# Side-chain requirements of a nanobody against a putative pterin-4-alpha-carbinolamine dehydratase

The surface that the nanobody covers is largely helical. One helix presents polar side chains near its start, then small alanines and a tryptophan, and beside it lies the leucine-containing end of the chain. This surface belongs to a putative pterin-4-alpha-carbinolamine dehydratase from Betaproteobacteria. All structures and effects described here are predictions from a structural model, plausible but not confirmed by experiment.

Target sequence: MNPLLTQKCKPLEGGQPMGPSEIEAHLRQSDGWTLKDGAIEKTYTFRNYHETMAFVNALAWIAHAEDHHPDLLVKYSSCQVRFNTHSVGGISINDFICAAKADALLG

Starting nanobody: QVQLVESGGGLVQAEGSLRLSCLVSGDIFSDSFLGWYRQAPGKQREFVARILPAGTTKYADSVRGRFTISKDNSKKTLYLQMGSLQPEDTAVYYCRLIFFEIYWGQGTQVTVSS

The two are predicted to dock like this:
Amino acid sequence: MNPLLTQKCKPLEGGQPMGPSEIEAHLRQSDGWTLKDGAIEKTYTFRNYHETMAFVNALAWIAHAEDHHPDLLVKYSSCQVRFNTHSVGGISINDFICAAKADALLG
Amino acid sequence: QVQLVESGGGLVQAEGSLRLSCLVSGDIFSDSFLGWYRQAPGKQREFVARILPAGTTKYADSVRGRFTISKDNSKKTLYLQMGSLQPEDTAVYYCRLIFFEIYWGQGTQVTVSS
């Protein structure tokens, strides 16, 4: 089991962003996630818009429960998900917690 | 109000079969993220299978080839056909629905005797 799945996002006001080596370590364990333009991102693909939106609705549950929200680009058969942590001006453990939980939606 | 009710569990001998059902009350069934999870005594709840609205499925490695997830939108029922059952499949099985909120059933016991 990915240990991030049992963790909870926490407010990080006043905290520091992850450094490059820590980000790289987490990305190696996060299949399909990459760092781009100040966020970690992954594009999920689906058979059609109905499945894509089912994923979006399920991801909304995670975002609400963790109080940590992604940017989404939703297309007919894909959803690009981007996480970062504005309160630290970069990437935090919260971004990886939510990325792990998003991946877990799909099994 | 969304409610999930599992049925079809019971005692079965190894190599036997069972079919679990999960009846969902509510209009969101066909649009929802649906799946089966299980929890053995002393273990954490684990993924078994899930099915997306267009029928796209995924299975845990431990059950692939033995279990089949399916659904019937007109009956608002999610199914798990379990074949080639082994003692290590013994668990409480839960259906799960996600649509803006997460919903779990109360679970149904499956016991596989050797």
């Amino acid at each position: 089991m990915n240990p991030l799945l049992t963790q909870k996002c926490k407010p990080l006001e006043g905290g520091q962003p992850m450094g490059p080596s820590e980000i790289e370590a987490h990305l190696r364990q996060s299949d399909g996630w990459t760092l781009k333009d100040g966020a970690i991102e992954k594009t999920y693909t689906f058979r059609n818009y109905h499945e894509t939106m089912a994923f979006v609705n399920a991801l909304a549950w995670i975002a609400h429960a963790e109080d940590h929200h992604p940017d989404l680009l939703v297309k007919y058969s894909s959803c690009q998900v981007r996480f970062n942590t504005h309160s630290v001006g970069g990437i935090s453990i919260n971004d990886f917690i939510c990325a792990a939980k998003a991946d877990a939606l799909l099994g | 109000q969304v409610q999930l009710v599992e049925s079809g569990g019971g005692l079965v001998q190894a190599e036997g079969s069972l079919r679990l059902s999960c009846l969902v009350s509510g209009d969101i069934f066909s649009d929802s993220f649906l799946g089966w999870y299980r929890q053995a005594p002393g273990k954490q709840r684990e993924f078994v299978a899930r099915i997306l609205p267009a029928g796209t499925t995924k299975y845990a490695d431990s059950v692939r080839g033995r279990f089949t997830i399916s659904k019937d939108n007109s009956k608002k029922t999610l199914y798990l056909q379990m074949g080639s059952l082994q003692p290590e499949d013994t668990a409480v099985y839960y259906c799960r629905l996600i649509f803006f909120e997460i919903y779990w059933g109360q679970g149904t016991q499956v016991t596989v005797s050797s």

Residues are numbered sequentially along each chain, not by an antibody scheme. In the starting complex, the binder's CDR1 reaches target His50 and a hydrophobic patch around target Ala54. CDR2 surrounds target Glu51 and hydrogen-bonds to the target's C-terminal backbone, while CDR3 lies along the helix near target Asn57 and Trp61. Each mutant is compared with the parent sequence, meaning the best design up to that point, and every change is in the binder.

## The helix face and its borders

Asp31→Trp, in CDR1, is expected to give a weaker binder. The aspartate hydrogen-bonds to target His50, whereas the tryptophan rests against target His50 and Met53 without that bond. The backbone of binder Thr56 also loses its hydrogen bond to target Glu51, and binder Gln44 leaves target Met1. The added nonpolar contact apparently does not repay these losses.

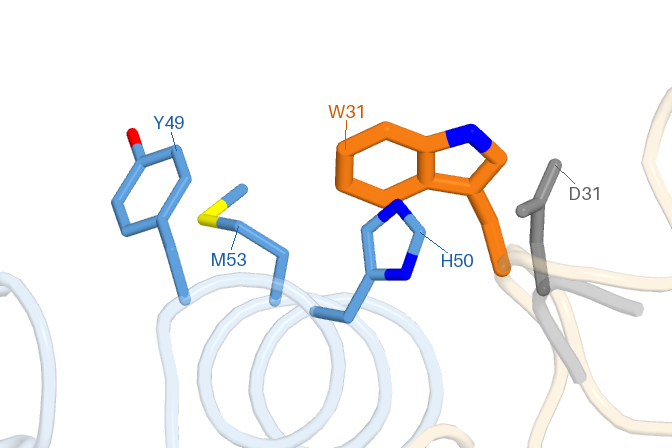
Asp31→Trp beside target Tyr49, His50 and Met53, with the old side chain in gray, the new one in orange and target residues in blue. Only one of the repeated predictions is pictured each time, with dashes for its possible hydrogen bonds; the description keeps to bonds found in a majority of the models.

The CDR3 mutant Glu101→Pro is inferior by the score. Proline settles against target Trp61, which the glutamate only grazes, and binder Phe100 gains contact with target Trp61 and His64. However, binder Ile98 comes off that tryptophan, binder Phe33 leaves target Ala58, and the binder's Thr56 backbone loses its bond to target Glu51. The local gain seems to cost fit elsewhere.

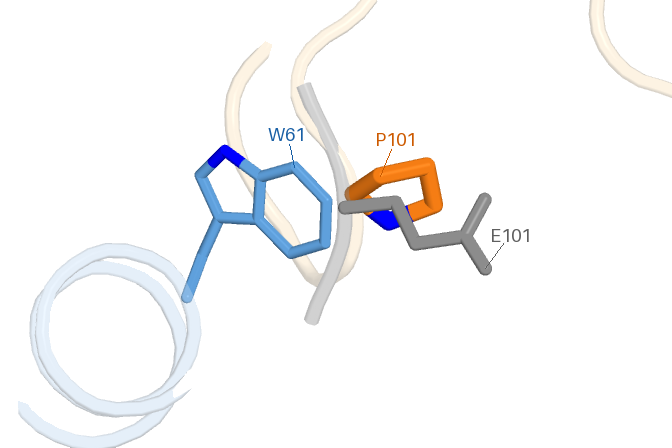
Glu101→Pro next to target Trp61.

With Lys58→Val in CDR2, the nanobody is expected to be a much weaker binder. The lysine lies against target Gly107, the last residue of the chain, and hydrogen-bonds to its backbone. Valine is short and has no side-chain donor, which may explain the result, although the mutant cannot be placed reliably on the target.

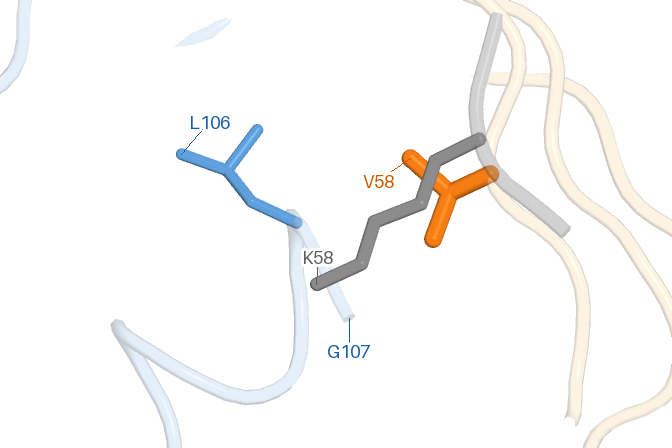
Lys58→Val with target Leu106 and Gly107.

Phe100→Gly, in CDR3, is far inferior by the score. The phenylalanine contacts target Asn57 and Ala60 and shares a main-chain hydrogen bond with the asparagine; the glycine merely brushes target Trp61, Ile62 and Ala65. Binder Ile98 gains target Leu105, but binder Leu52 loses target Phe46 and Glu51, and binder Gln44 loses target Met1. Such widespread effects suggest that the whole nanobody shifts.

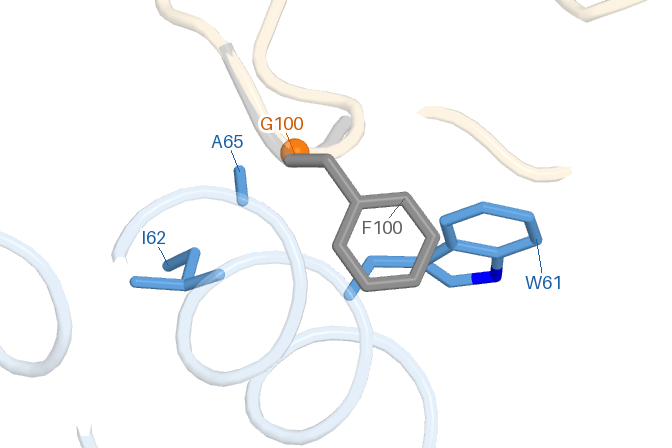
Phe100→Gly near target Trp61, Ile62 and Ala65, with the old binder superimposed on the new pose.

A much weaker binder is expected from Leu52→Gln. This CDR2 leucine sits against target Phe46 and Glu51, and with glutamine no dependable binding geometry emerges. A polar amide is probably a poor substitute for a hydrocarbon next to the phenyl ring.

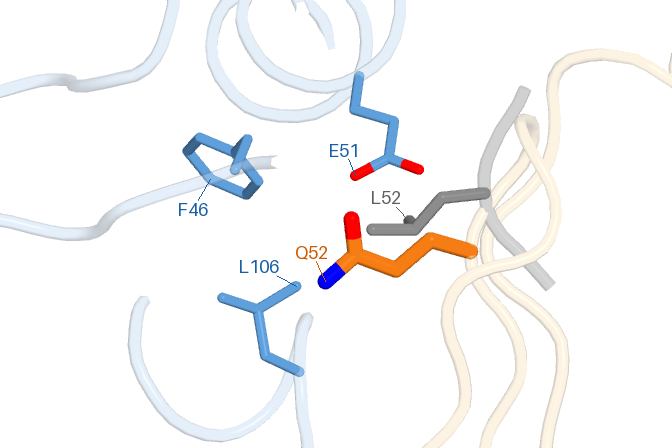
Leu52→Gln among target Phe46, Glu51 and Leu106.

## CDR1, target His50 and the hydrophobic patch

By the score, Phe33→Ser is far inferior to the parent sequence. The ring spans a patch formed by target Ala54, Phe55, Ala58, Leu105 and Leu106, whereas the serine mutant's position on the target is uncertain. A small hydroxyl side chain presumably offers too little nonpolar surface here.

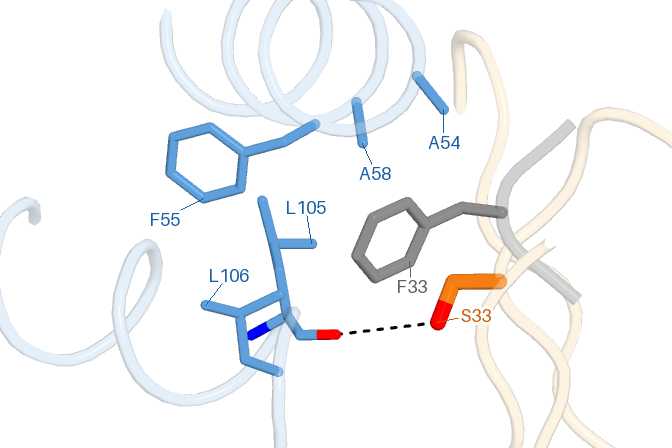
Phe33→Ser facing target Ala54, Phe55, Ala58, Leu105 and Leu106.

The Asp31→Tyr mutant is expected to be a weaker binder. Like tryptophan, tyrosine trades the hydrogen bond to target His50 for simple contact, and the binder's Thr56 backbone again lets go of target Glu51. A new bond from the binder's Ser30 backbone to the histidine does not compensate. Both aromatic changes point to a preference for a small hydrogen-bond acceptor.

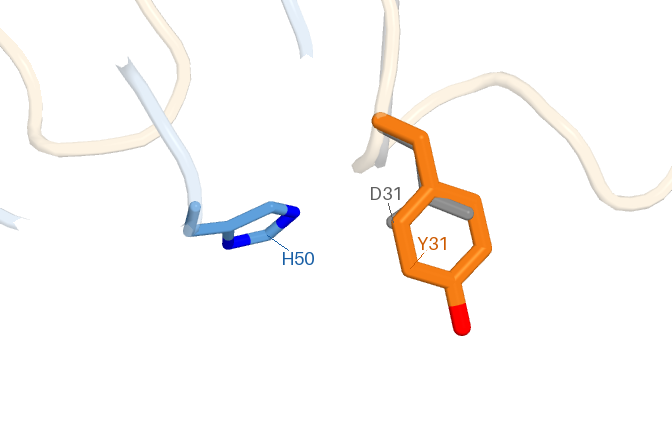
Asp31→Tyr beside target His50.

Phe33→Ile is superior by the score and enters the parent sequence. Of the patch that the ring covers, isoleucine touches only target Ala54. New hydrogen bonds appear, however, from the binder's Gly55 backbone to target Glu51 and from binder Arg96 to the backbone of target Leu105. Meanwhile, binder Ile98 leaves target Trp61, and binder Phe100 loses its main-chain bond to target Asn57. A smaller side chain that remains hydrophobic may let the neighboring loops seat more favorably.

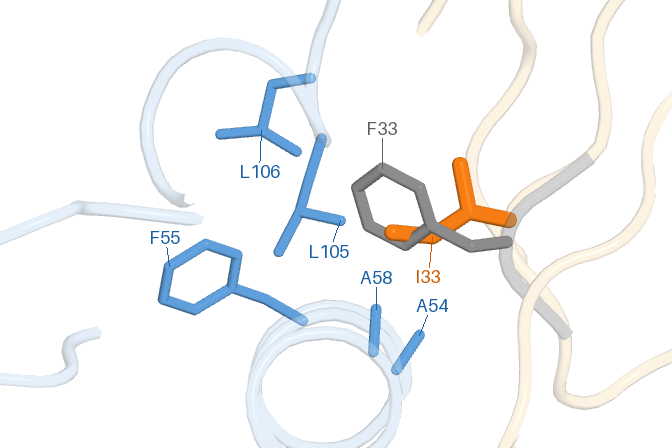
Phe33→Ile facing target Ala54, Phe55, Ala58, Leu105 and Leu106.

## CDR2, target Glu51 and the target's C-terminus

In the parent sequence that now carries Ile33, Arg50→Tyr is expected to yield a weaker binder. Tyrosine keeps the arginine's contact with target Leu106 but not the hydrogen bond to its backbone, and binder Lys58 disengages from target Gly107. The rigid ring probably disturbs the polar contacts along the chain end.

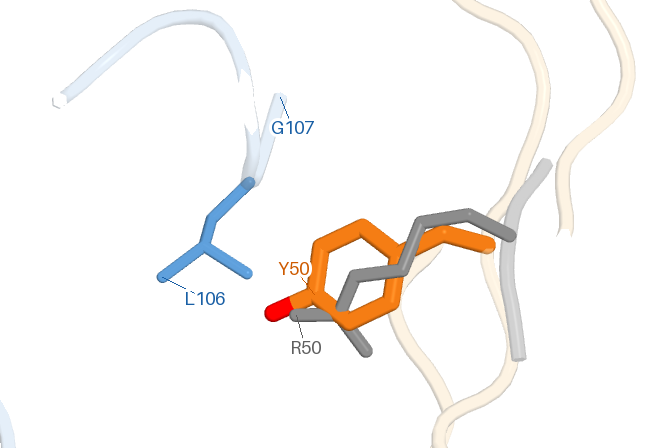
Arg50→Tyr with target Leu106 and Gly107.

Pro53→Arg proves far inferior by the score. The proline nestles against target His50, Glu51 and Ala54, and the arginine mutant gives no trustworthy arrangement of the complex. A long, charged side chain may not fit this site, and the loop may also miss the rigidity of proline.

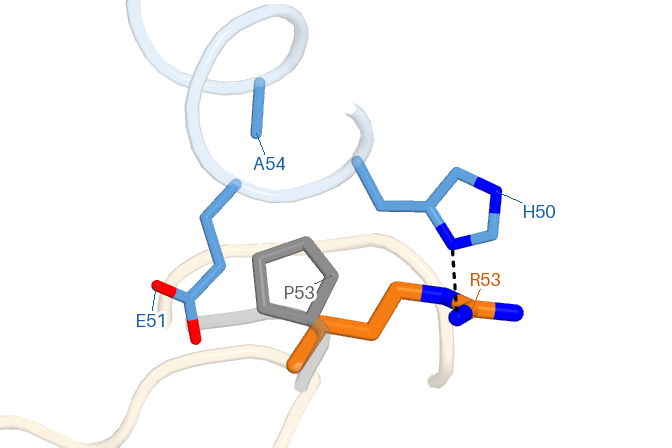
Pro53→Arg with target His50, Glu51 and Ala54.

Gly55→Arg leaves predicted binding about the same and is not kept. The glycine backbone hydrogen-bonds to target Glu51, while arginine makes only glancing contact with it. That bond appears dispensable, and a positive charge nearby brings no evident benefit.

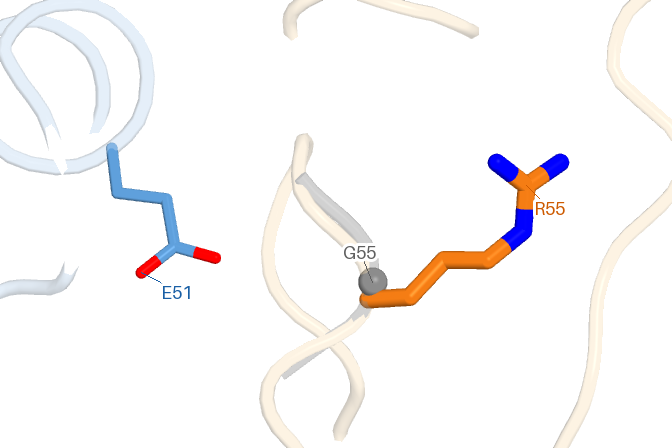
Gly55→Arg near target Glu51.

Leu52→Phe is expected to make a much weaker binder. The ring retains contact with target Phe46 and Glu51 and adds target Leu106, but binder Lys58 loses both its hydrogen bond and its packing at target Gly107. Together with the glutamine mutant, this suggests that the site selects for leucine's size and shape as well as its hydrophobicity.

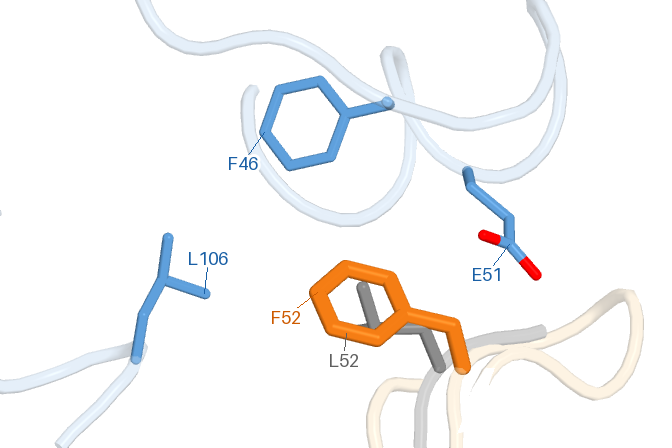
Leu52→Phe among target Phe46, Glu51 and Leu106.

The score puts Arg50→Thr roughly level with the parent sequence, so arginine stays. Threonine gives up the packing against target Leu106 but still hydrogen-bonds to its backbone. Given the tyrosine result, that bond seems to matter more than length or positive charge.

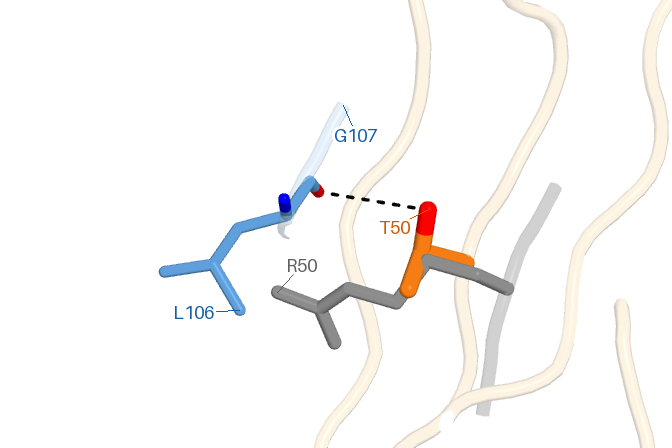
Arg50→Thr with target Leu106 and Gly107.

## CDR3, target Trp61 and the neighboring loops

Glu101→Pro, now made alongside Ile33, is superior by the score and is carried forward. As before, proline turns a marginal contact with target Trp61 into close packing, and binder Phe100 gains target Trp61 and His64, here at the expense of target Asn57. The losses that accompany this change in the starting design do not recur, although binder Ile98 has already left the tryptophan. Since the two backgrounds differ only at binder position 33, the value of the proline evidently depends on that residue.

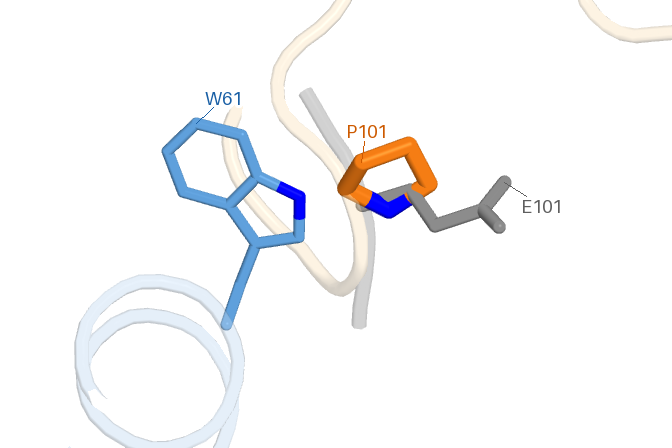
Glu101→Pro next to target Trp61.

The CDR1 mutant Ser30→Asn is expected to bind about as well as the parent sequence and is not adopted. Either side chain only skims target His50, consistent with a peripheral position.

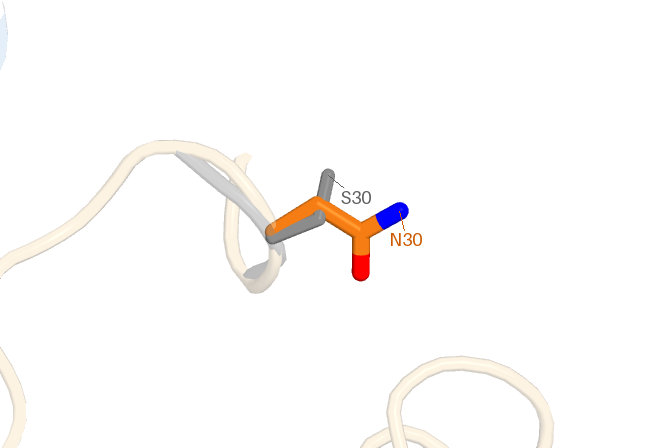
Ser30→Asn, with no target residue near enough to be drawn.

Ile102→Val, in CDR3, is about equal by the score, and isoleucine remains. Both residues lie against target Trp61, so the extra carbon seems unimportant. A new main-chain hydrogen bond between binder Phe99 and target Ala58 brings no clear advantage.

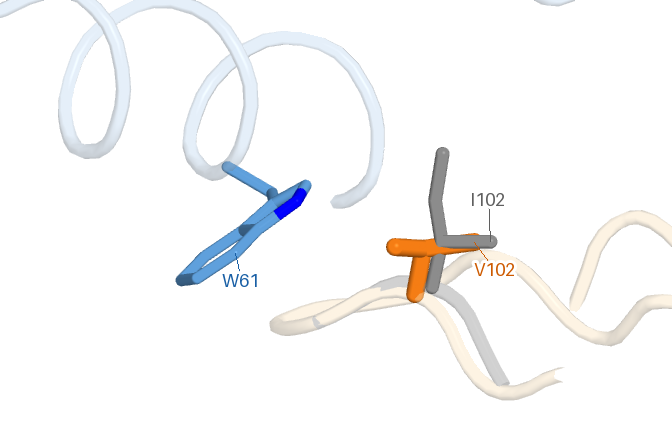
Ile102→Val beside target Trp61.

With Ile33→Trp, a much weaker binder is expected. Isoleucine rests on target Ala54, while the tryptophan mutant has no reliably modelled placement. The indole is probably too large, which fits a site where isoleucine outperforms phenylalanine and serine is too small or too polar.

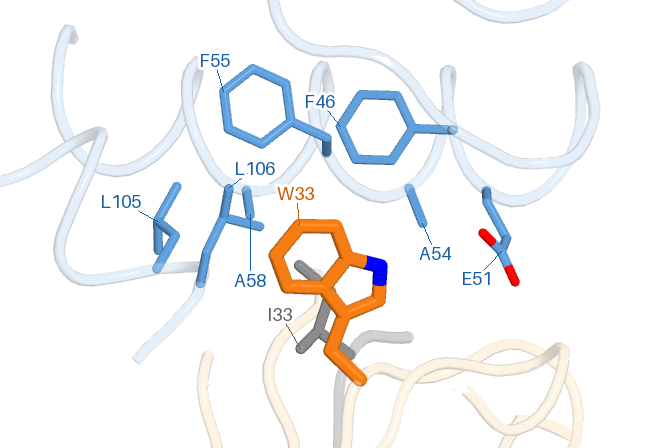
Ile33→Trp with target residues including Ala54, Phe55, Ala58, Leu105 and Leu106.

Lys58→Arg is inferior by the score. Arginine preserves the charge and the hydrogen bond to the backbone of target Gly107, but no longer lies snugly against that residue. The broad guanidinium group may fit the chain end less well than lysine's slender side chain.

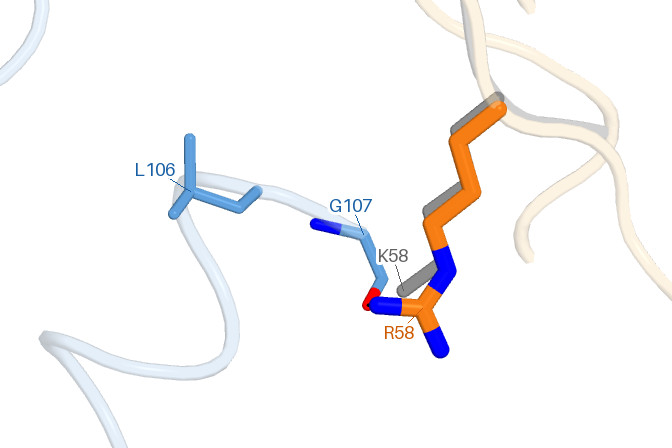
Lys58→Arg with target Leu106 and Gly107.

Phe100→Gly, made in the presence of Ile33 and Pro101, is expected to give a stronger binder and is retained. The ring's contacts with target Ala60, Trp61 and His64 give way to faint ones with target Asn57, Ala58 and Trp61. Binder Phe99 leaves target Asn57 and binder Ile102 leaves target Trp61, but binder Arg96 gains a hydrogen bond to the backbone of target Ala104. The contacts explain this only partly. Proline may steady the loop enough to tolerate glycine, but no mutant separates its role from that of Ile33.

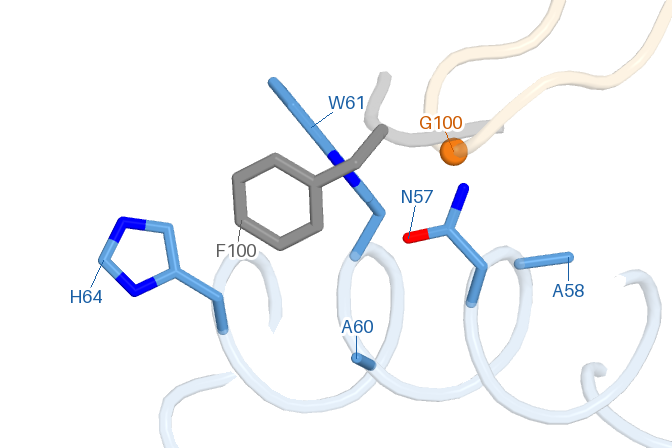
Phe100→Gly with target Asn57, Ala58, Ala60, Trp61 and His64.

## The interface as a whole

The best design is Phe33→Ile/Phe100→Gly/Glu101→Pro, which is expected to be a much stronger binder than the starting nanobody and has a confidently predicted interface.

Final sequence: QVQLVESGGGLVQAEGSLRLSCLVSGDIFSDSILGWYRQAPGKQREFVARILPAGTTKYADSVRGRFTISKDNSKKTLYLQMGSLQPEDTAVYYCRLIFGPIYWGQGTQVTVSS

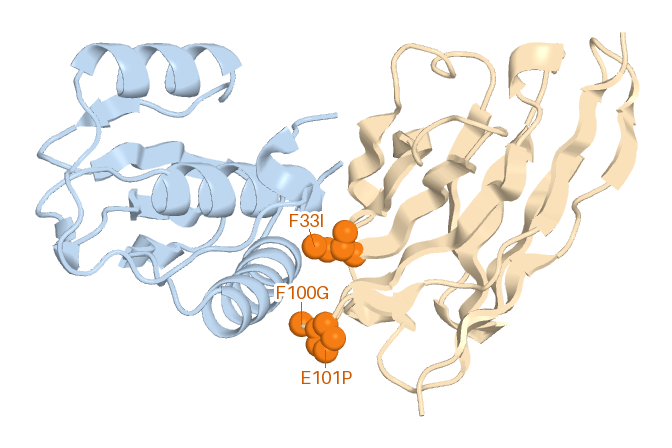
The final complex, with the target in pale blue, the binder in pale orange and side chains that differ from the start as orange spheres.

The predictions favor a binder that combines compact hydrophobic side chains with hydrogen bonds to target Glu51 and the target's C-terminal backbone. On the binder, Ile33, Leu52 and Pro53 supply the close nonpolar fit, Ala54 and Thr56 bond to target Arg47 and Glu51, and Asp31 provides a small polar partner for target His50. The chain end is held by binder Arg96, by lysine at binder position 58, and by a hydrogen-bond donor at position 50, either arginine or threonine. In CDR3, Ile98 covers target Ala58 and Leu105, and Pro101 meets target Trp61. Binder positions 30, 55 and 102 tolerate the changes tried.

The predictions disfavor aromatic rings at binder positions 31, 50 and 52, polar residues at 33 and 52, tryptophan at 33, arginine at 53, and changes that loosen Lys58 from target Gly107. They also disfavor either Pro101 or Gly100 alone in the starting design: the proline is favored once Ile33 is present, and the glycine once both are in place.